Target, 8-oxo-dGTP diphosphatase from Alphaproteobacteria: MTDRRIVYVSAGVLMQPDRTLLVARRPAGKAMAGLWELPGGKIEVGETPEEALVRELREEIAVTVHPAKASPLTFASHAYDNFHLVMPVFLVRDWDGEPTPREGQELKFVAPGDLHDLDAPEADLPLFDFIRDFDKAGGFA

Starting antibody Fv and first template, numbered sequentially along each chain: VH: EVKLVESGGGLVQPGGSLSLSCAASGFIFDDYGMTWVRQPPGKALEWLALIDDLYYEFTTEYSASVKGRFTISRDNSQSILYLQMNALRAEDSATYYCTRDIGSSGAPEYWGQGTTLTVSS VL: DIQMTQSPASLSVSVGETVTITCRATKNVEFAVAWYQQKQGRSPQLLVYAADRLADGVPSRFSGSGSGTQFSLRINSLQSEDFGNYYCQHTLEAPFTFGGGTKLEIK

Structure prediction before any mutation:
Amino acid sequence: MTDRRIVYVSAGVLMQPDRTLLVARRPAGKAMAGLWELPGGKIEVGETPEEALVRELREEIAVTVHPAKASPLTFASHAYDNFHLVMPVFLVRDWDGEPTPREGQELKFVAPGDLHDLDAPEADLPLFDFIRDFDKAGGFA
Amino acid sequence: EVKLVESGGGLVQPGGSLSLSCAASGFIFDDYGMTWVRQPPGKALEWLALIDDLYYEFTTEYSASVKGRFTISRDNSQSILYLQMNALRAEDSATYYCTRDIGSSGAPEYWGQGTTLTVSS
Amino acid sequence: DIQMTQSPASLSVSVGETVTITCRATKNVEFAVAWYQQKQGRSPQLLVYAADRLADGVPSRFSGSGSGTQFSLRINSLQSEDFGNYYCQHTLEAPFTFGGGTKLEIK
Repeated sequence: MTDRRIVYVSAGVLMQPDRTLLVARRPAGKAMAGLWELPGGKIEVGETPEEALVRELREEIAVTVHPAKASPLTFASHAYDNFHLVMPVFLVRDWDGEPTPREGQELKFVAPGDLHDLDAPEADLPLFDFIRDFDKAGGFA
Repeated sequence: EVKLVESGGGLVQPGGSLSLSCAASGFIFDDYGMTWVRQPPGKALEWLALIDDLYYEFTTEYSASVKGRFTISRDNSQSILYLQMNALRAEDSATYYCTRDIGSSGAPEYWGQGTTLTVSS
Repeated sequence: DIQMTQSPASLSVSVGETVTITCRATKNVEFAVAWYQQKQGRSPQLLVYAADRLADGVPSRFSGSGSGTQFSLRINSLQSEDFGNYYCQHTLEAPFTFGGGTKLEIK
């Protein structure tokens, strides 16, 4: 069995007081174009997962978050053909700035119960199930 | 320190083929998208092709001017980027640059010194 | 394909002046624009990405602005080392086209 690289990606559940969360649709001309996902990106050398999320939110959607305000929520683990994805996911309830697409993505806020209506990467489906179930259980209250 | 060194340029007749290579060092090669950009003498920069990183499973994109004639590829074990150029034309004469994209923004951040292709009879 | 129209094509200015170079996209590219400097005989260098983010090591006299279809690169207090060619590029979707360039000459 060949050694499989692990790729680390940080993602955020940016949740409004009404318990809707931000999702982003991948722009055309890139892999998995048109799929919806949580905002975030790859963790770079020397970054904590929180630092990576904060950097990606600022770059991708012009939102500023203090790292201490990104609370660990869950993680995703998924095997692709050539790598294994490990994705720490943080809950963010407090940010500065209005989410604004900076890289061609489409942005919207959706309720946890509506996540399963989105076309999403296979790796995100169990994560969306977790978020929906956590909300039903009163976890975001 | 990030380094990109192109090689393989030269003189080729119209209709000929040539392969360029770019030796990369100073970073984890699989983590970055790589791009070829060319510049004809005295003219503007022209984006040619992209091969993406491991996360995007090394998918490729091409400009219309080279699609079907050029093939971008990467040898991730040796950290080498390639450009196979077939059916060469006079208008392909240019300096060819190997580039590495900056993070999630996709903009070429690091550029090699370039290698020059001349296509003439 | 999205085209980038850059102006002016050339500009002759004195050290210490402020210059602005503009770039227009044929389609809304949001903030997905980069700017490059290329000195004579050298490779291009990234100055700005994501419309207004300064690349590492770039002097603060450079700044980018704009969104949608209209973008600018501003150089305050021009220095003698700033002469050369400047290019914009959109990075929204392939093909990632460049502008035609602006030649900046120092008087």

Every structure and outcome here comes from computational prediction, and none from an experiment.

## Design 1

What does heavy-chain D30F, in CDR-H1, do to binding?

Prediction: It is predicted to impair binding. Heavy-chain D30 only grazes target R5, yet with phenylalanine the antibody cannot be placed reliably. An acid may suit the neighbourhood of this arginine better than a ring does.

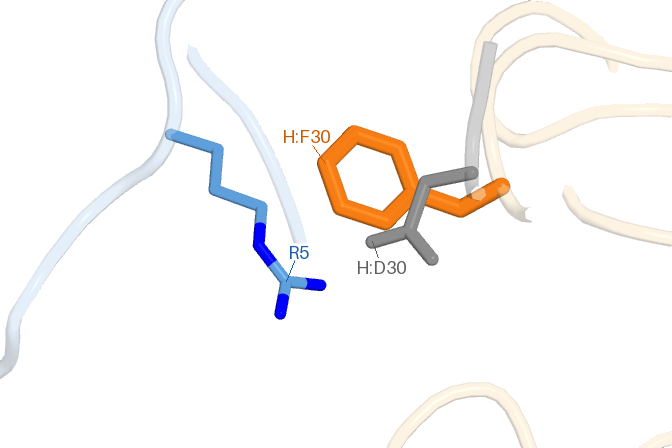
Heavy-chain D30F beside target R5, with the old side chain gray, the new one orange and the target blue. Dashes in these pictures mark polar contacts in a single prediction; the text goes by what most predictions agree on, which may be fewer bonds.

## Design 2

How does light-chain L92Y, in CDR-L3, fare?

Prediction: Predicted binding is reduced. The leucine rests against target G104, whereas the tyrosine variant has no dependable binding mode. Glycine lets a partner approach the backbone closely, so a large ring may not fit here.

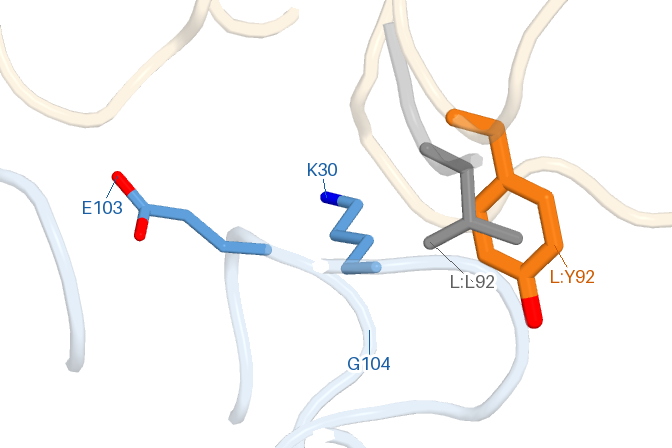
Light-chain L92Y with target K30, E103 and G104.

## Design 3

What follows from heavy-chain Y56L+E57R, both in CDR-H2?

Prediction: Predicted binding is essentially unchanged, and the template stays. Heavy-chain L56 keeps the tyrosine's contact with target A31 but loses its hydrogen bond and packing with target R26. Heavy-chain R57 removes a like charge near target D81 and lies against target Y80, while heavy-chain L54 loses target N82. The gains and losses may cancel.

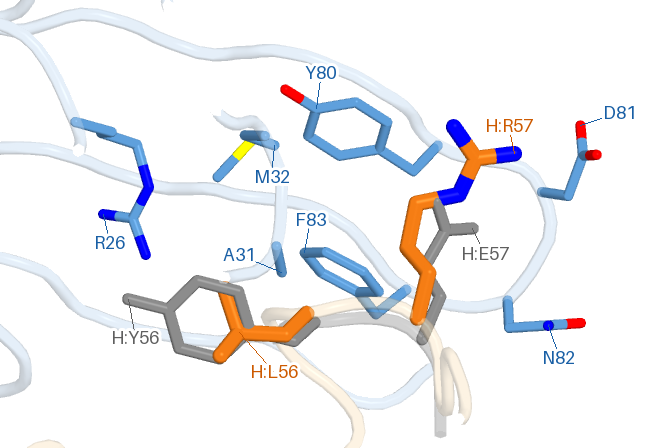
Heavy-chain Y56L+E57R with target R26, A31, Y80, D81 and N82.

## Design 4

Does light-chain F31L, in CDR-L1, help or hurt?

Prediction: It is predicted to impair binding severely. The phenylalanine lies against target T100 and R102, and with leucine no reliable complex emerges. The contacts do not reveal why this substitution costs so much.

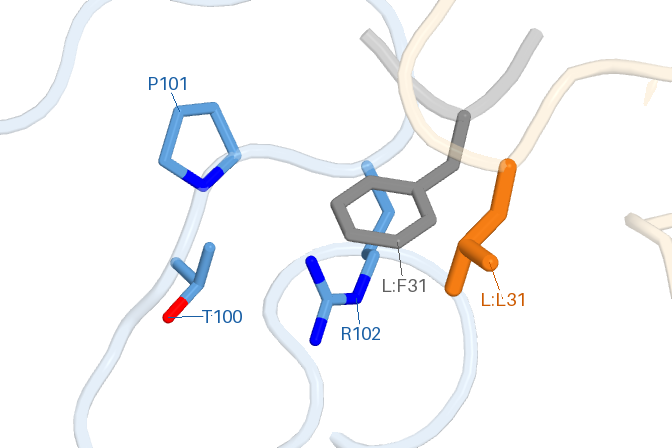
Light-chain F31L with target T100, P101 and R102.

## Design 5

What happens with heavy-chain E57H + light-chain A32Y, in CDR-H2 and CDR-L1?

Prediction: Predicted binding is greatly reduced. In the template, heavy-chain E57 sits near the like-charged target D81, and light-chain A32 just brushes target R102. The variant's placement is uncertain. Tyrosine may crowd the target's R102 loop, but the two mutations' effects cannot be separated.

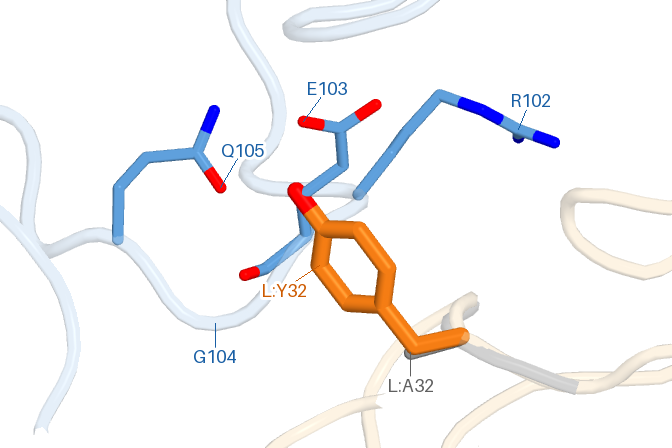
Light-chain A32Y, laid onto the template's pose, with target R102 through Q105.

## Design 6

How does heavy-chain Y56K + light-chain A50F, in CDR-H2 and CDR-L2, compare with the template?

Prediction: The pair is predicted to impair binding greatly. Heavy-chain Y56 hydrogen-bonds to target R26 and packs against it and target A31, while light-chain A50 makes a backbone hydrogen bond to target R102. The variant gives no trustworthy structure. Lysine might repel target R26, and phenylalanine might obstruct target R102.

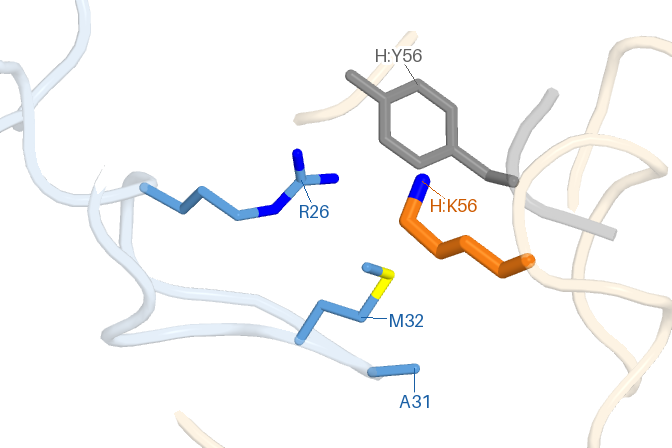
Heavy-chain Y56K with target R26, A31 and M32.

## Design 7

What is the effect of light-chain E30S, in CDR-L1?

Prediction: Predicted binding is improved, and this design becomes the template. The glutamate leans on target P101 and G104 without forming a salt bridge. Serine instead hydrogen-bonds to the backbone of target P101, suggesting that a short polar group better matches this loop's main chain.

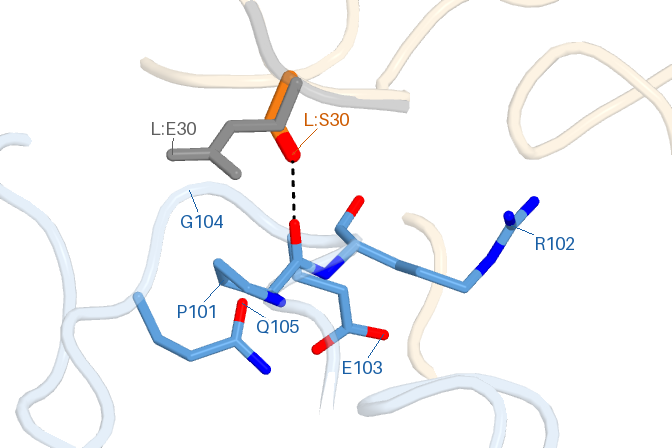
Light-chain E30S with target P101 through Q105.

## Design 8

What comes of heavy-chain Y55I + light-chain T91Y, in CDR-H2 and CDR-L3?

Prediction: Together they are predicted to impair binding. Heavy-chain Y55 covers target V9, F83 and L85; isoleucine keeps F83 and trades the others for target V7 and K42. Light-chain T91 grazes target K30, whereas tyrosine finds no lasting contact. Either mutation could be responsible.

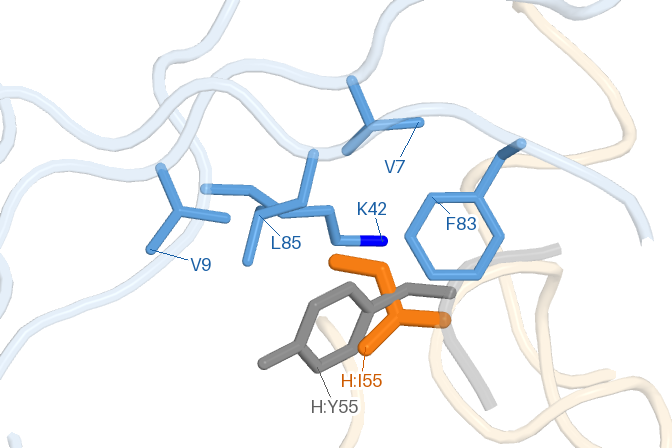
Heavy-chain Y55I with target V7, V9, K42, F83 and L85.

## Design 9

How does heavy-chain G103F + light-chain E93H, in CDR-H3 and CDR-L3, turn out?

Prediction: Predicted binding is sharply reduced. Heavy-chain G103 has no stable target contact, and light-chain E93 only skims target A28 and G29. The variant cannot be positioned with confidence, and these contacts do not explain why. Replacing a flexible glycine could distort CDR-H3.

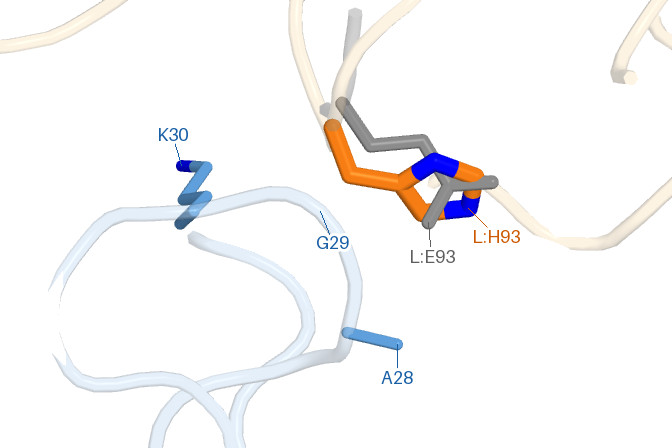
Light-chain E93H with target A28, G29 and K30.

## Design 10

What does heavy-chain G33A + light-chain L92V, in CDR-H1 and CDR-L3, do?

Prediction: The pair is predicted to improve binding greatly, and both mutations enter the template. Heavy-chain position 33 makes no consistent target contact before or after, and light-chain V92 keeps the packing against target G104.

New contacts appear elsewhere: heavy-chain E57 with target Y80, heavy-chain framework E61 with target G29, and light-chain S30 with target R102. Alanine may stiffen its loop, or the smaller valine may allow a closer fit, but neither can be credited alone.

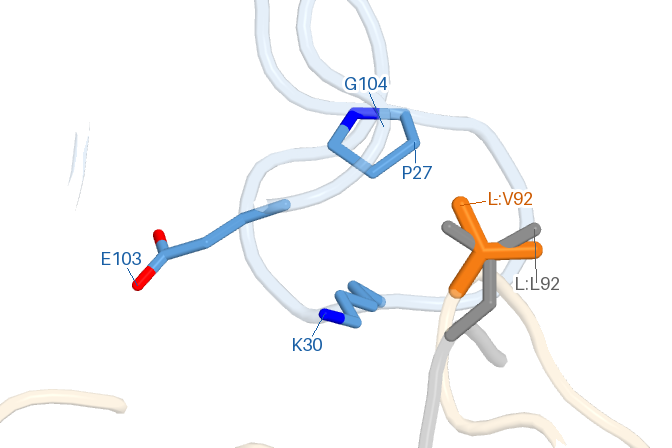
Light-chain L92V with target P27, K30, E103 and G104.

## Design 11

Does heavy-chain D30H + light-chain D52N, in CDR-H1 and CDR-L2, change binding?

Prediction: Predicted binding is reduced. Heavy-chain H30 packs against target R5, which the aspartate hardly reaches, but heavy-chain L54 loses target N82. Light-chain N52 retains only a faint contact with target R102 in place of a salt bridge. Losing that charge pair is a plausible cause, though it is not isolated.

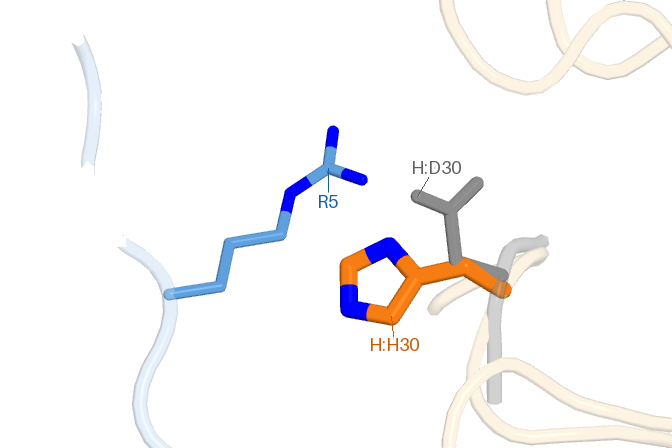
Heavy-chain D30H with target R5.

## Design 12

How does heavy-chain Y56Q, in CDR-H2, fare?

Prediction: This mutation is predicted to impair binding. Glutamine keeps the hydrogen bond to target R26 and the contact with target A31, but lacks the ring's packing against target R26 and M32. Heavy-chain Y55 gains target K42, while light-chain T91 loses its backbone hydrogen bond to target K30. The tyrosine apparently offers more than a hydrogen bond.

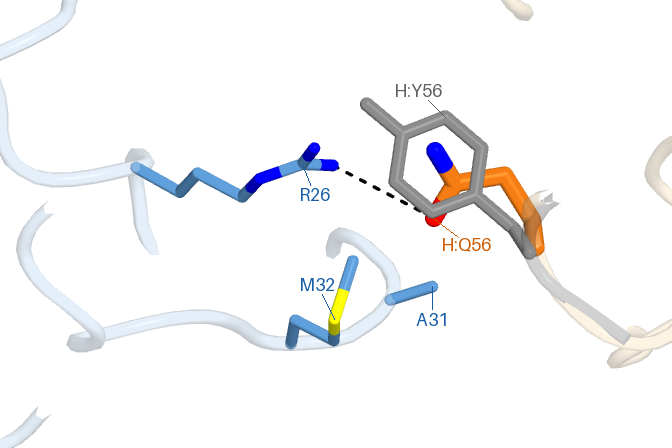
Heavy-chain Y56Q with target R26, A31 and M32.

## Design 13

What results from heavy-chain Y55L + light-chain F31A, in CDR-H2 and CDR-L1?

Prediction: Predicted binding is improved, making this the template. Heavy-chain L55 keeps target V9 and F83, gives up target L85, and adds target V7 and K42. Leucine may fit this largely hydrophobic patch well, reaching target V9 as the isoleucine of design 8 does not.

Light-chain A31 preserves both the packing and the backbone-to-backbone hydrogen bond with target R102. The ring is thus dispensable in this setting, so the F31L result may reflect leucine's shape or the earlier template. Each mutation's share of the gain is unknown.

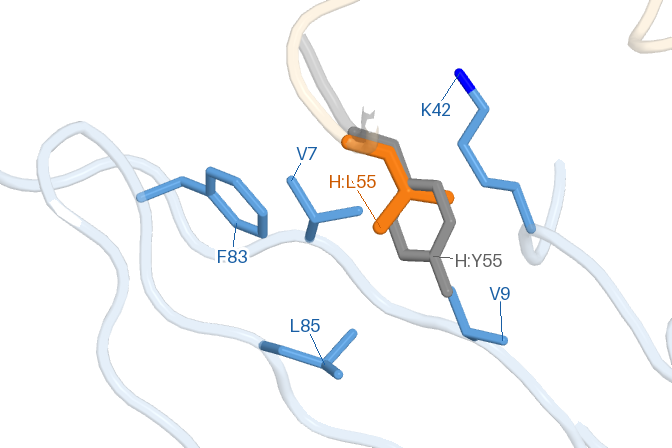
Heavy-chain Y55L with target V7, V9, K42, F83 and L85.

## Design 14

What is the effect of light-chain D52N+E93P, in CDR-L2 and CDR-L3?

Prediction: The pair is predicted to impair binding and is not kept. Light-chain N52 again forfeits the salt bridge to target R102. Proline packs against target A28, where glutamate only brushes target A28 through K30.

Light-chain V92 shifts from target G104 to P27 and E103, light-chain T91 loses its hydrogen bond to target K30, and heavy-chain Y56 loses target M32. The missing charge, a reshaped CDR-L3 or both may account for the result.

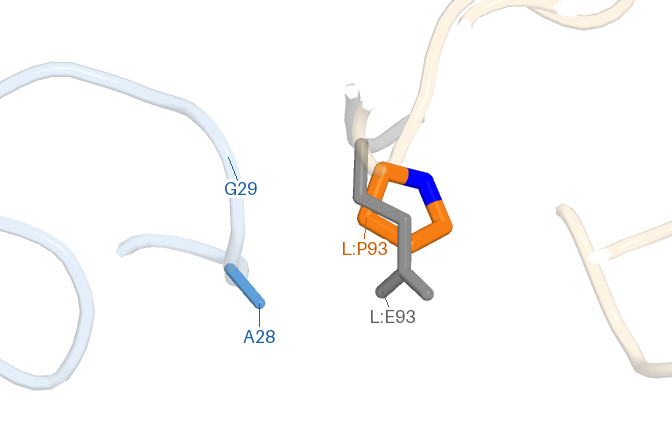
Light-chain E93P with target A28 and G29.

## What the predictions favor

Design 13 is the best overall, carrying heavy-chain G33A+Y55L and light-chain E30S+F31A+L92V. Its interface is modelled with confidence, and its predicted binding is greatly improved over the start.

Final sequence: VH: EVKLVESGGGLVQPGGSLSLSCAASGFIFDDYAMTWVRQPPGKALEWLALIDDLLYEFTTEYSASVKGRFTISRDNSQSILYLQMNALRAEDSATYYCTRDIGSSGAPEYWGQGTTLTVSS VL: DIQMTQSPASLSVSVGETVTITCRATKNVSAAVAWYQQKQGRSPQLLVYAADRLADGVPSRFSGSGSGTQFSLRINSLQSEDFGNYYCQHTVEAPFTFGGGTKLEIK

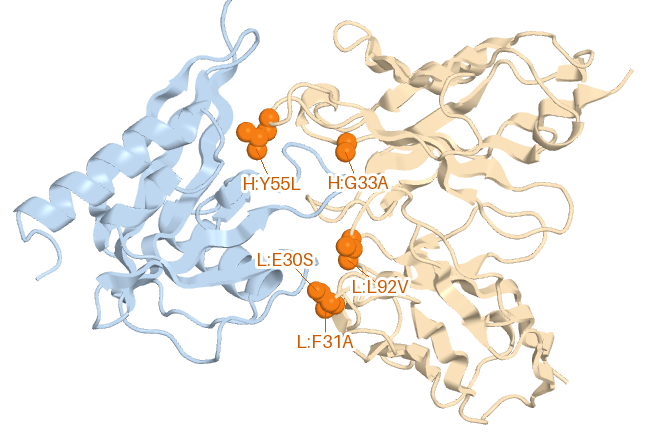
The whole final complex, with the target pale blue, the antibody pale orange and the mutated side chains as orange spheres.

On the heavy chain, the favored interface pairs the acids D31 and D53 with target R5 and K42. Hydrophobic heavy-chain L54 and L55 cover the patch around target V7, V9 and F83, and heavy-chain Y56 supplies both a hydrogen bond and aromatic packing at target R26.

On the light chain, the predictions favor small residues at positions 30 to 32 and 50, which engage the target's R102 loop through hydrogen bonds involving backbone atoms. They also favor an acid at light-chain 52 for target R102, and a compact aliphatic residue at light-chain 92 against target G104.

They disfavor phenylalanine at heavy-chain 30, glutamine at heavy-chain 56, leucine at light-chain 31 and tyrosine at light-chain 92. Less certainly, because the evidence comes from paired mutations, they argue against neutralizing light-chain D52 or placing large rings at light-chain 32, 50 and 91 or heavy-chain 103.